Binder variants against D,D-heptose 1,7-bisphosphate phosphatase

The target is D,D-heptose 1,7-bisphosphate phosphatase from Candidatus Kaiserbacteria.

Target sequence: MRARRITKKRKALFLDRDGVINRSAPKHEYVTRIEEFEFLPQTFDTLRRLKDAGYDFYVITNQAGVARGQATHDQMNTLHEYLATEFEREGLVLHGVYMCPHQDEDDCLCRKPKPGLLLQAMQEHELDPADVVFVGDRETDMQAAKAAGVRGILIPGEAGISVVLDKLLE

Starting binder sequence: MLNELILEYLRKIIRGEASPEEIERMLEELLRVARREGNEKAAERIRRHLEEKRRLRGENYKVSMDDWGIMISKAEER

In silico complex, binder last:
């Protein structure tokens, strides 16, 4: 067996986007432009506390609007570049954004509750599932976490990640 | 069926629980399942990556995934 590099493993926080980081669009609509992207209260204050506690941040999001013709890949790329830029402005690093652009009929591996995006993120960043927590606002997020072998924490939609700060610091 | 097996194999590969030979056998089994289910697009995709894995025997290679399954590519020299 090859000896592993001995470093302190950091923790990874996987985050749903809509309803966790930013305000969700109305039902059957999608957040597609920067001017529509509204961060939930206390998001960055909470993330800074979590960074200081050893968390790296990854976004895991379903965006079926792309498959449904209500959004484009270019719009999502622009939004996610904006998100990364806003993390940087706040002294944070967004380590990855993993998006599924599909709907159920596409039969992909990546649409939550399937675990594909979580598995991809863990593979690409060499993350141990035991060091990962996924915070989401839907049962499909919890099902994806379970299927990926990572801890899931369910929050009420639009509550923001601050409601689980103490839980994540335990 | 096919997607469930792909995900099962990906979990093993990610955990470092599959040798290069086991990864080839996994791709061969996925190909058989895809053909049995009549999923011609998946079968062709799996066939291409199985061929790439065989071509890269004895070389550095990378296993990754996209939205549709396992990908095999040549790894960087480092």
């Amino acid at each position: 067996m090859r000896a592993r590099r001995i470093t302190k493993k950091r923790k990874a926080l996987f985050l749903d986007r809509d309803g966790v980081i930013n305000r969700s669009a109305p039902k059957h609509e999608y957040v597609t432009r920067i001017e529509e992207f509204e961060f939930l209260p206390q998001t960055f204050d909470t993330l800074r506390r979590l960074k200081d506690a050893g968390y790296d941040f990854y976004v895991i999001t379903n965006q079926a609007g792309v498959a449904r013709g209500q959004a484009t890949h270019d719009q999502m790329n622009t939004l996610h570049e904006y998100l990364a830029t806003e993390f940087e402005r706040e002294g944070l690093v967004l380590h990855g954004v993993y998006m599924c652009p599909h709907q159920d009929e596409d039969d992909c591996l990546c649409r939550k509750p399937k675990p594909g995006l979580l598995l991809q993120a863990m593979q690409e960043h060499e993350l141990d599932p035991a060091d990962v927590v996924f915070v989401g606002d839907r049962e499909t997020d919890m099902q994806a976490a379970k299927a990926a072998g990572v801890r899931g924490i369910l929050i009420p939609g639009e509550a923001g990640i601050s409601v689980v700060l103490d839980k994540l610091l335990e | 069926m096919l997607n469930e097996l792909i995900l099962e194999y990906l979990r093993k590969i990610i955990r470092g629980e599959a040798s290069p030979e086991e990864i080839e056998r996994m791709l061969e089994e996925l190909l058989r399942v895809a053909r049995r289910e009549g999923n011609e697009k998946a079968a062709e995709r799996i066939r291409r990556h199985l061929e790439e894995k065989r071509r890269l025997r004895g070389e550095n290679y990378k296993v990754s995934m996209d939205d549709w399954g396992i990908m095999i590519s040549k790894a960087e020299e480092r």

All structures and effects of sequence changes described here are computed predictions, not measurements.

1. Would I regret ordering I14V/V63S, given that the binder's I14 rests against target L119 and Q123, and its V63 backbone hydrogen-bonds to Q123? Probably; predicted binding is far worse than for the starting design, which remains the incumbent. No reliable bound arrangement emerges. Both changes remove nonpolar bulk, but this design cannot separate their effects.

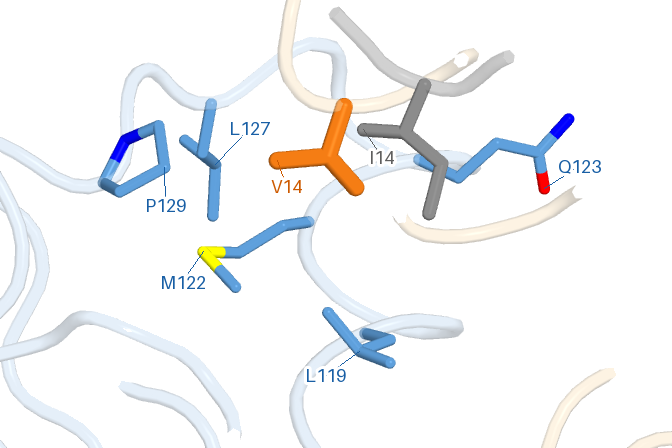
I14V near target L119, M122 and Q123, with the old side chain gray, the new one orange and target residues blue. These views use one predicted model apiece and draw its polar contacts as dashes; the text follows the consensus of the predictions, so the two can differ.

2. Does L7E, replacing a leucine in the binder's first helix that touches target L109 and P115, give better affinity than the incumbent has? No, predicted affinity is poorer. The binder's placement becomes uncertain, probably because a charged glutamate is costly to bury against leucine and proline.

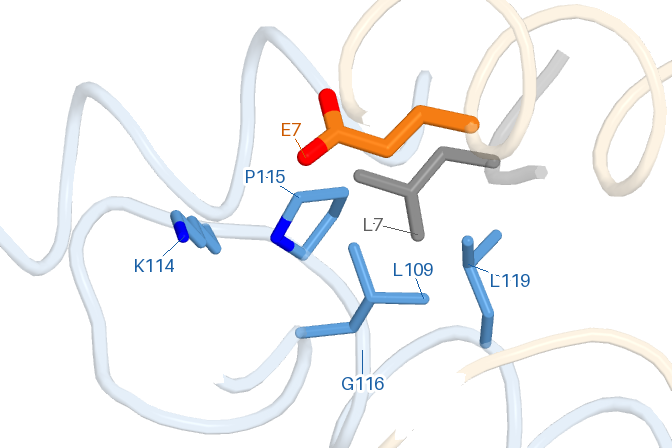
L7E beside target L109, K114 and P115.

3. Binder M65 lies against target G116, L119 and Q120, while binder D67 touches target H102 and C110 and pairs backbones with L109. Is M65P/D67E an upgrade or a downgrade? A large predicted downgrade, with no dependable docking. Proline may distort the binder's first strand, or the longer glutamate may crowd the following loop.

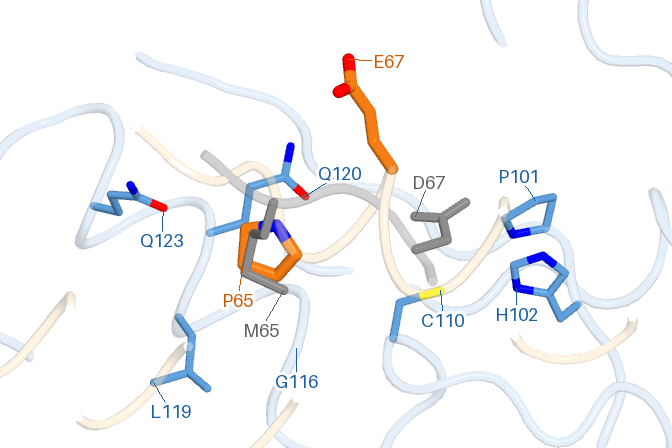
M65P/D67E with target H102, C110, L119 and Q120.

4. How does W68V affect recognition, when this binder loop tryptophan sits against target H102, D106 and C108? Predicted recognition suffers badly, and the binder finds no convincing position. Valine is probably too small to cover the surface that the broad aromatic ring reaches.

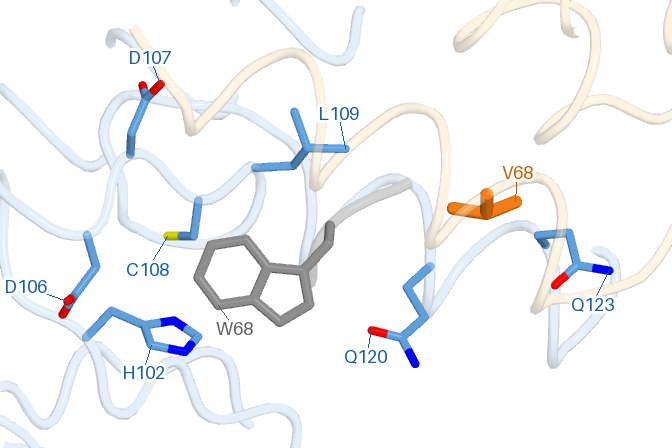
W68V, laid onto the incumbent's pose, near target H102, D106 and C108.

5. In the binder's first helix, R11 touches target L119 and hydrogen-bonds to the backbone of target A147. Is R11W something I'd regret ordering? Not really; predicted binding is about the same, and the incumbent stays. Tryptophan contacts target L119, P129, A148 and G149, so wider packing may offset the lost hydrogen bond.

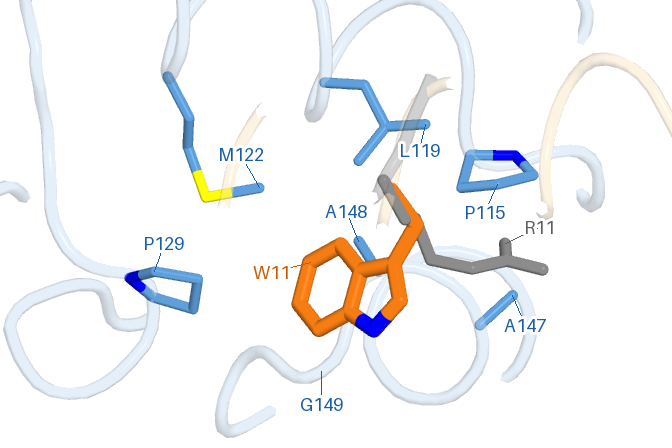
R11W among target L119, P129, A147 and G149.

6. Binder D67 meets target H102 and C110 and shares a backbone hydrogen bond with L109. Does D67N improve on the incumbent's affinity? No, computed affinity is poorer. Asparagine removes the charge at nearly the same size and keeps all these contacts, so they do not explain the decline.

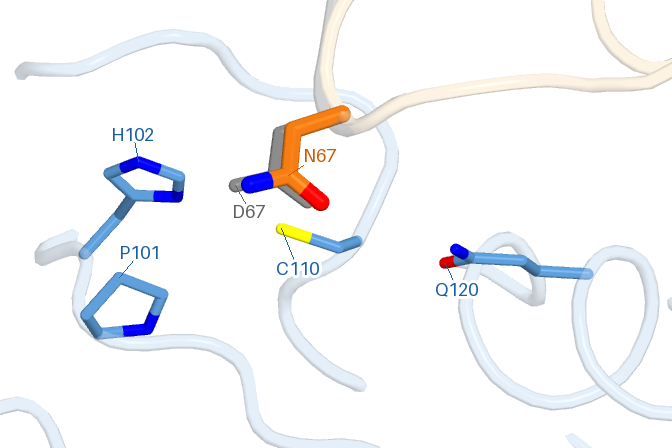
D67N beside target H102 and C110.

7. Is W68Y, which swaps the binder ring lying on target H102, D106 and C108, an upgrade or a downgrade? Neither; it is a sideways move in the prediction, and W68 stays. Tyrosine hydrogen-bonds to target H102 and rests against D107 and C108. Set beside the valine result, this suggests that a large aromatic side chain matters more than its exact identity.

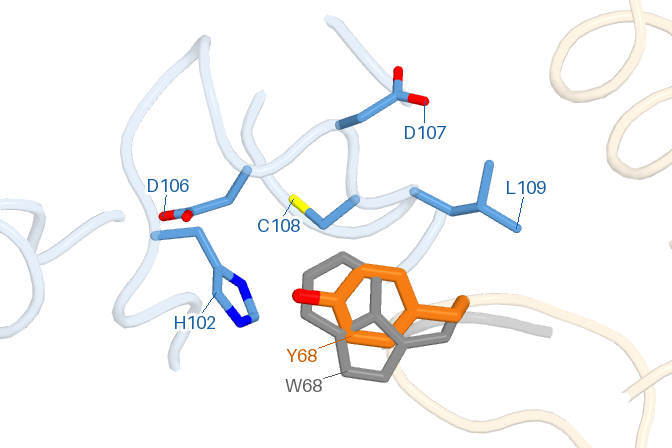
W68Y with target H102, D107 and C108.

8. What does D67M/G69D do to recognition, with binder D67 contacting target H102, L109 and C110, and G69, in the binder's second strand, only grazing L109? Modelled recognition suffers greatly, leaving no trustworthy complex to inspect. Methionine may be too bulky, or the backbone may need glycine's flexibility; neither change is tested alone.

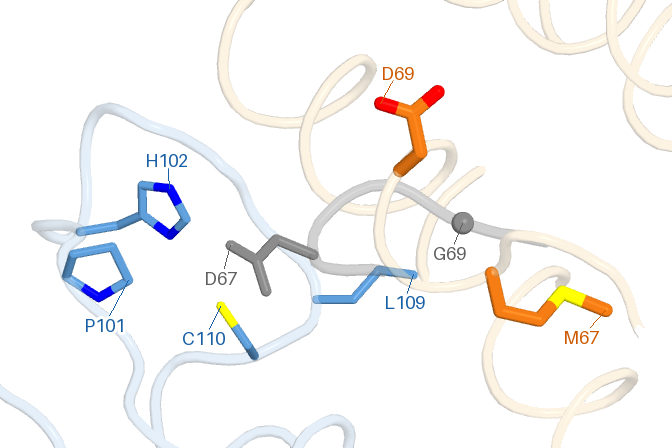
D67M/G69D, laid onto the incumbent's pose, near target H102, L109 and C110.

9. Would I regret ordering V63T, at the binder strand position whose backbone hydrogen-bonds to target Q123? Probably; expected binding is much worse, and no clear binding mode appears. Threonine could make the same backbone bond, so that contact does not explain the loss. Its hydroxyl replaces a methyl group and may unsettle the binder's own nonpolar packing, as serine might in design 1.

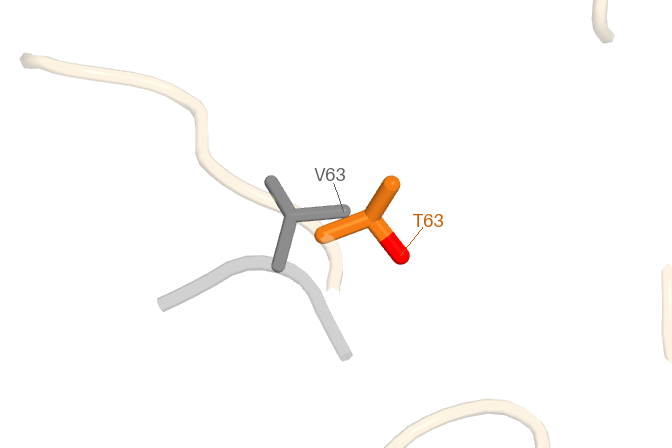
V63T, with no target residue close enough to be drawn.

10. Does L7K, which puts a positive charge where the binder's leucine meets target L109 and P115, raise affinity above the incumbent's? No, predicted affinity is far poorer, and the binder cannot be placed reliably. Since glutamate also loses here, this nonpolar patch seems to disfavor either charge.

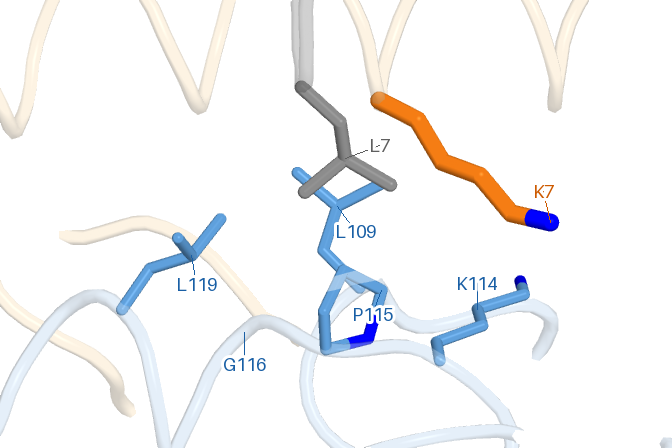
L7K near target L109, K114 and P115.

11. Is L7H, at that same contact with target L109 and P115, an upgrade or a downgrade? A downgrade in predicted binding. Histidine touches target P115 and L119 but leaves L109. Elsewhere, binder L10 gains contact with target L119 and binder M65 with target L109, while binder N3 loses its hydrogen bonds to target D107 and binder R11 comes off L119. The flatter, more polar ring appears to shift how the helix sits.

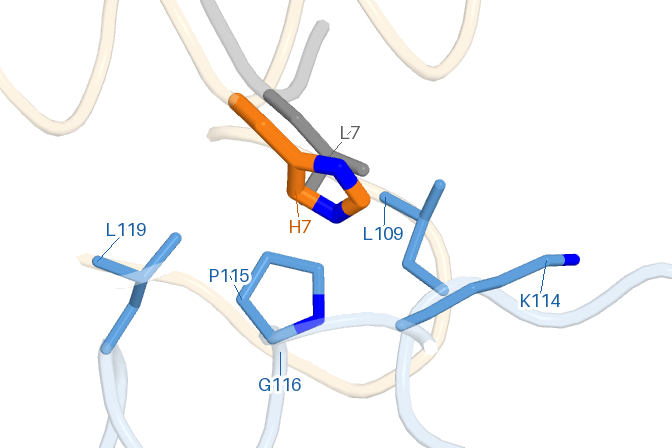
L7H beside target L109, P115 and L119.

12. Binder L10 only brushes target L109, and K53, in the binder's third helix, has no consistent target contact. How does L10K/K53Y affect recognition? Predicted recognition drops sharply, with no well-defined complex. Lysine at position 10 may bring charge too near the target's leucines, though an effect of K53Y on the binder's fold cannot be excluded.

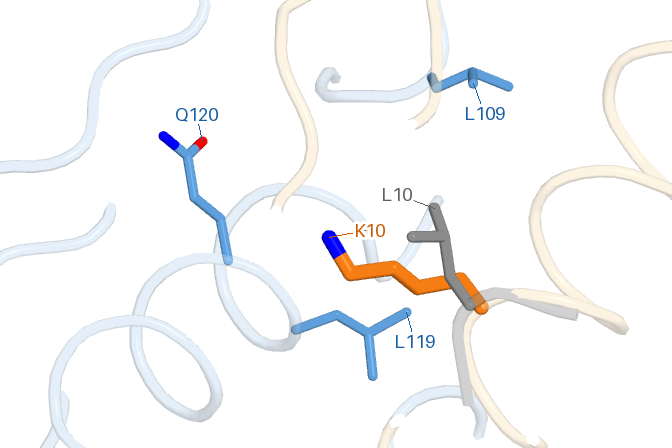
L10K with target L109, L119 and Q120.

13. Would I regret ordering I14V alone, shortening the binder side chain that lies on target L119 and Q123? No, it improves predicted binding and becomes the incumbent. Valine keeps target L119 and trades Q123 for M122 and P129, plausibly a better match for a nonpolar group. This also points to V63S as the damaging change in design 1.

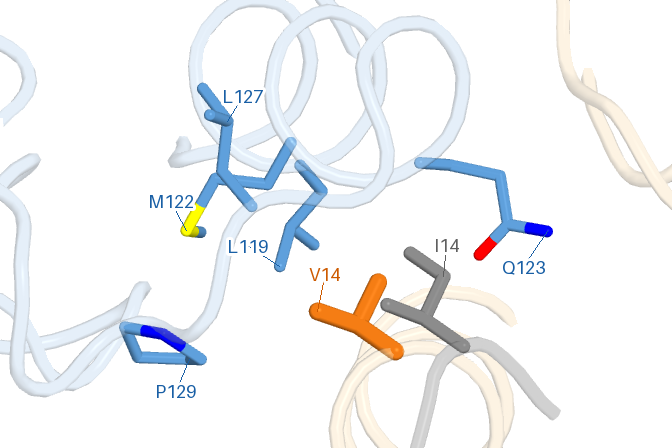
I14V among target L119, M122, Q123 and P129.

14. With I14V in place, binder R11 touches target L119, while binder M65 touches target L109, G116, L119 and Q120, its backbone hydrogen-bonding to Q120. Does R11V/M65F give better affinity? Yes, computed affinity is better, and both changes carry forward. V11 still touches L119. F65 keeps the hydrogen bond and lies against target L119, Q120 and Q123. Its ring may fit this target helix well, but neither change can take sole credit.

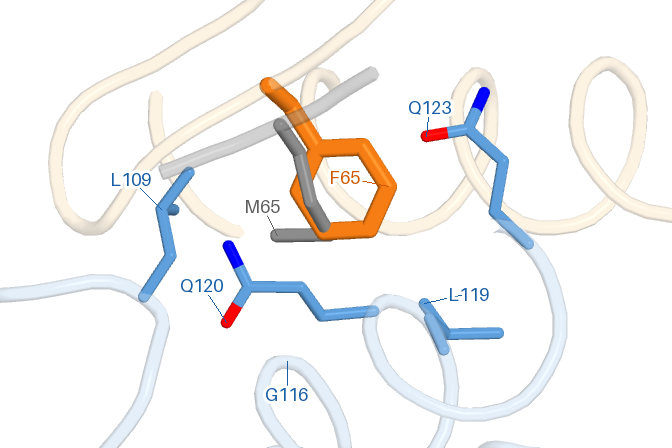
M65F beside target L119, Q120 and Q123.

15. Is D66L an upgrade or a downgrade, when this aspartate in the binder's first strand merely skims target L109 and Q120? A steep predicted downgrade, so D66 stays. No credible docking results, and such light contacts do not explain why. Aspartate may help shape the neighboring loop or suit a position facing water.

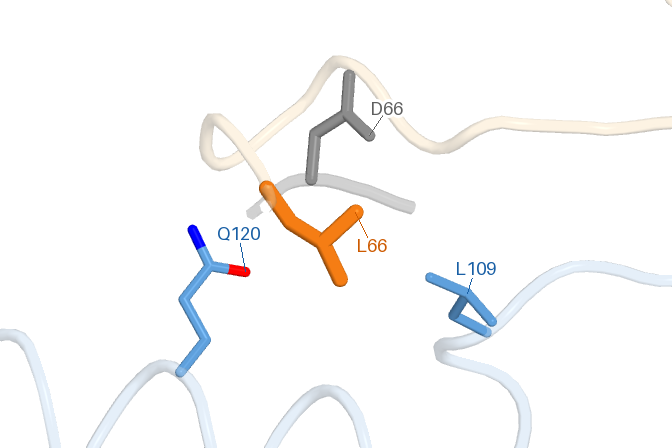
D66L near target L109 and Q120.

16. What happens to recognition with D67A, which trims the binder loop residue that touches target H102 and C110 and pairs backbones with L109? Predicted recognition improves greatly, and the change is kept. Alanine gives up H102 but retains C110 and the backbone bond. Binder L10 gains target L119, binder V14 regains target M122 and P129, and binder L7 loses target K114. Because neutral asparagine fared worse earlier, small size probably matters more than charge removal alone, perhaps letting the binder settle more snugly.

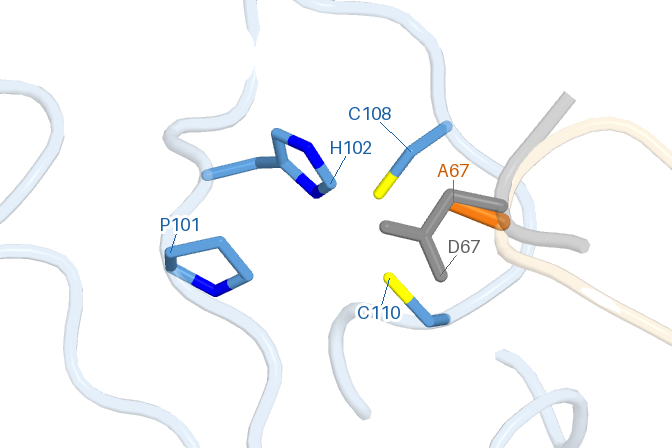
D67A with target H102, C108 and C110.

The best design overall carries R11V/I14V/M65F/D67A and is predicted to bind far better than the start.

Final binder sequence: MLNELILEYLVKIVRGEASPEEIERMLEELLRVARREGNEKAAERIRRHLEEKRRLRGENYKVSFDAWGIMISKAEER

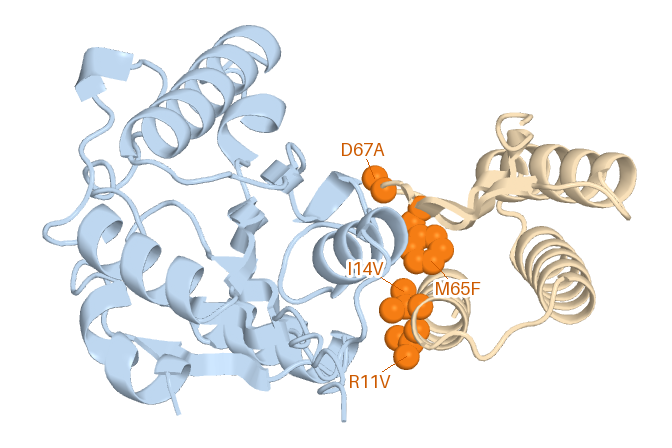
The whole final complex, with the target pale blue, the binder pale orange and side chains that differ from the start as orange spheres.

What does this target want from a binder? The predictions favor a nonpolar helix face, here binder I6, L7, L10, V11 and V14, covering target L109, P115, L119, M122 and P129, with binder N3 hydrogen-bonding to target D107. Position 7 does best with leucine and position 14 with valine, while position 11 accepts varied side chains.

Along the binder's strand and loop, they favor backbone hydrogen bonds from positions 63, 65 and 67 to target Q123, Q120 and L109, respectively. The preferred side chains are valine at 63, a large nonpolar group such as phenylalanine at 65, small alanine at 67, and an aromatic ring at 68 against target H102 and C108.

They disfavor charged or polar residues at binder position 7, a hydroxyl at 63, leucine at 66, asparagine at 67 and valine at 68. Lysine at 10, proline at 65, long side chains at 67 and aspartate at 69 also warrant caution, although each appears only alongside another change.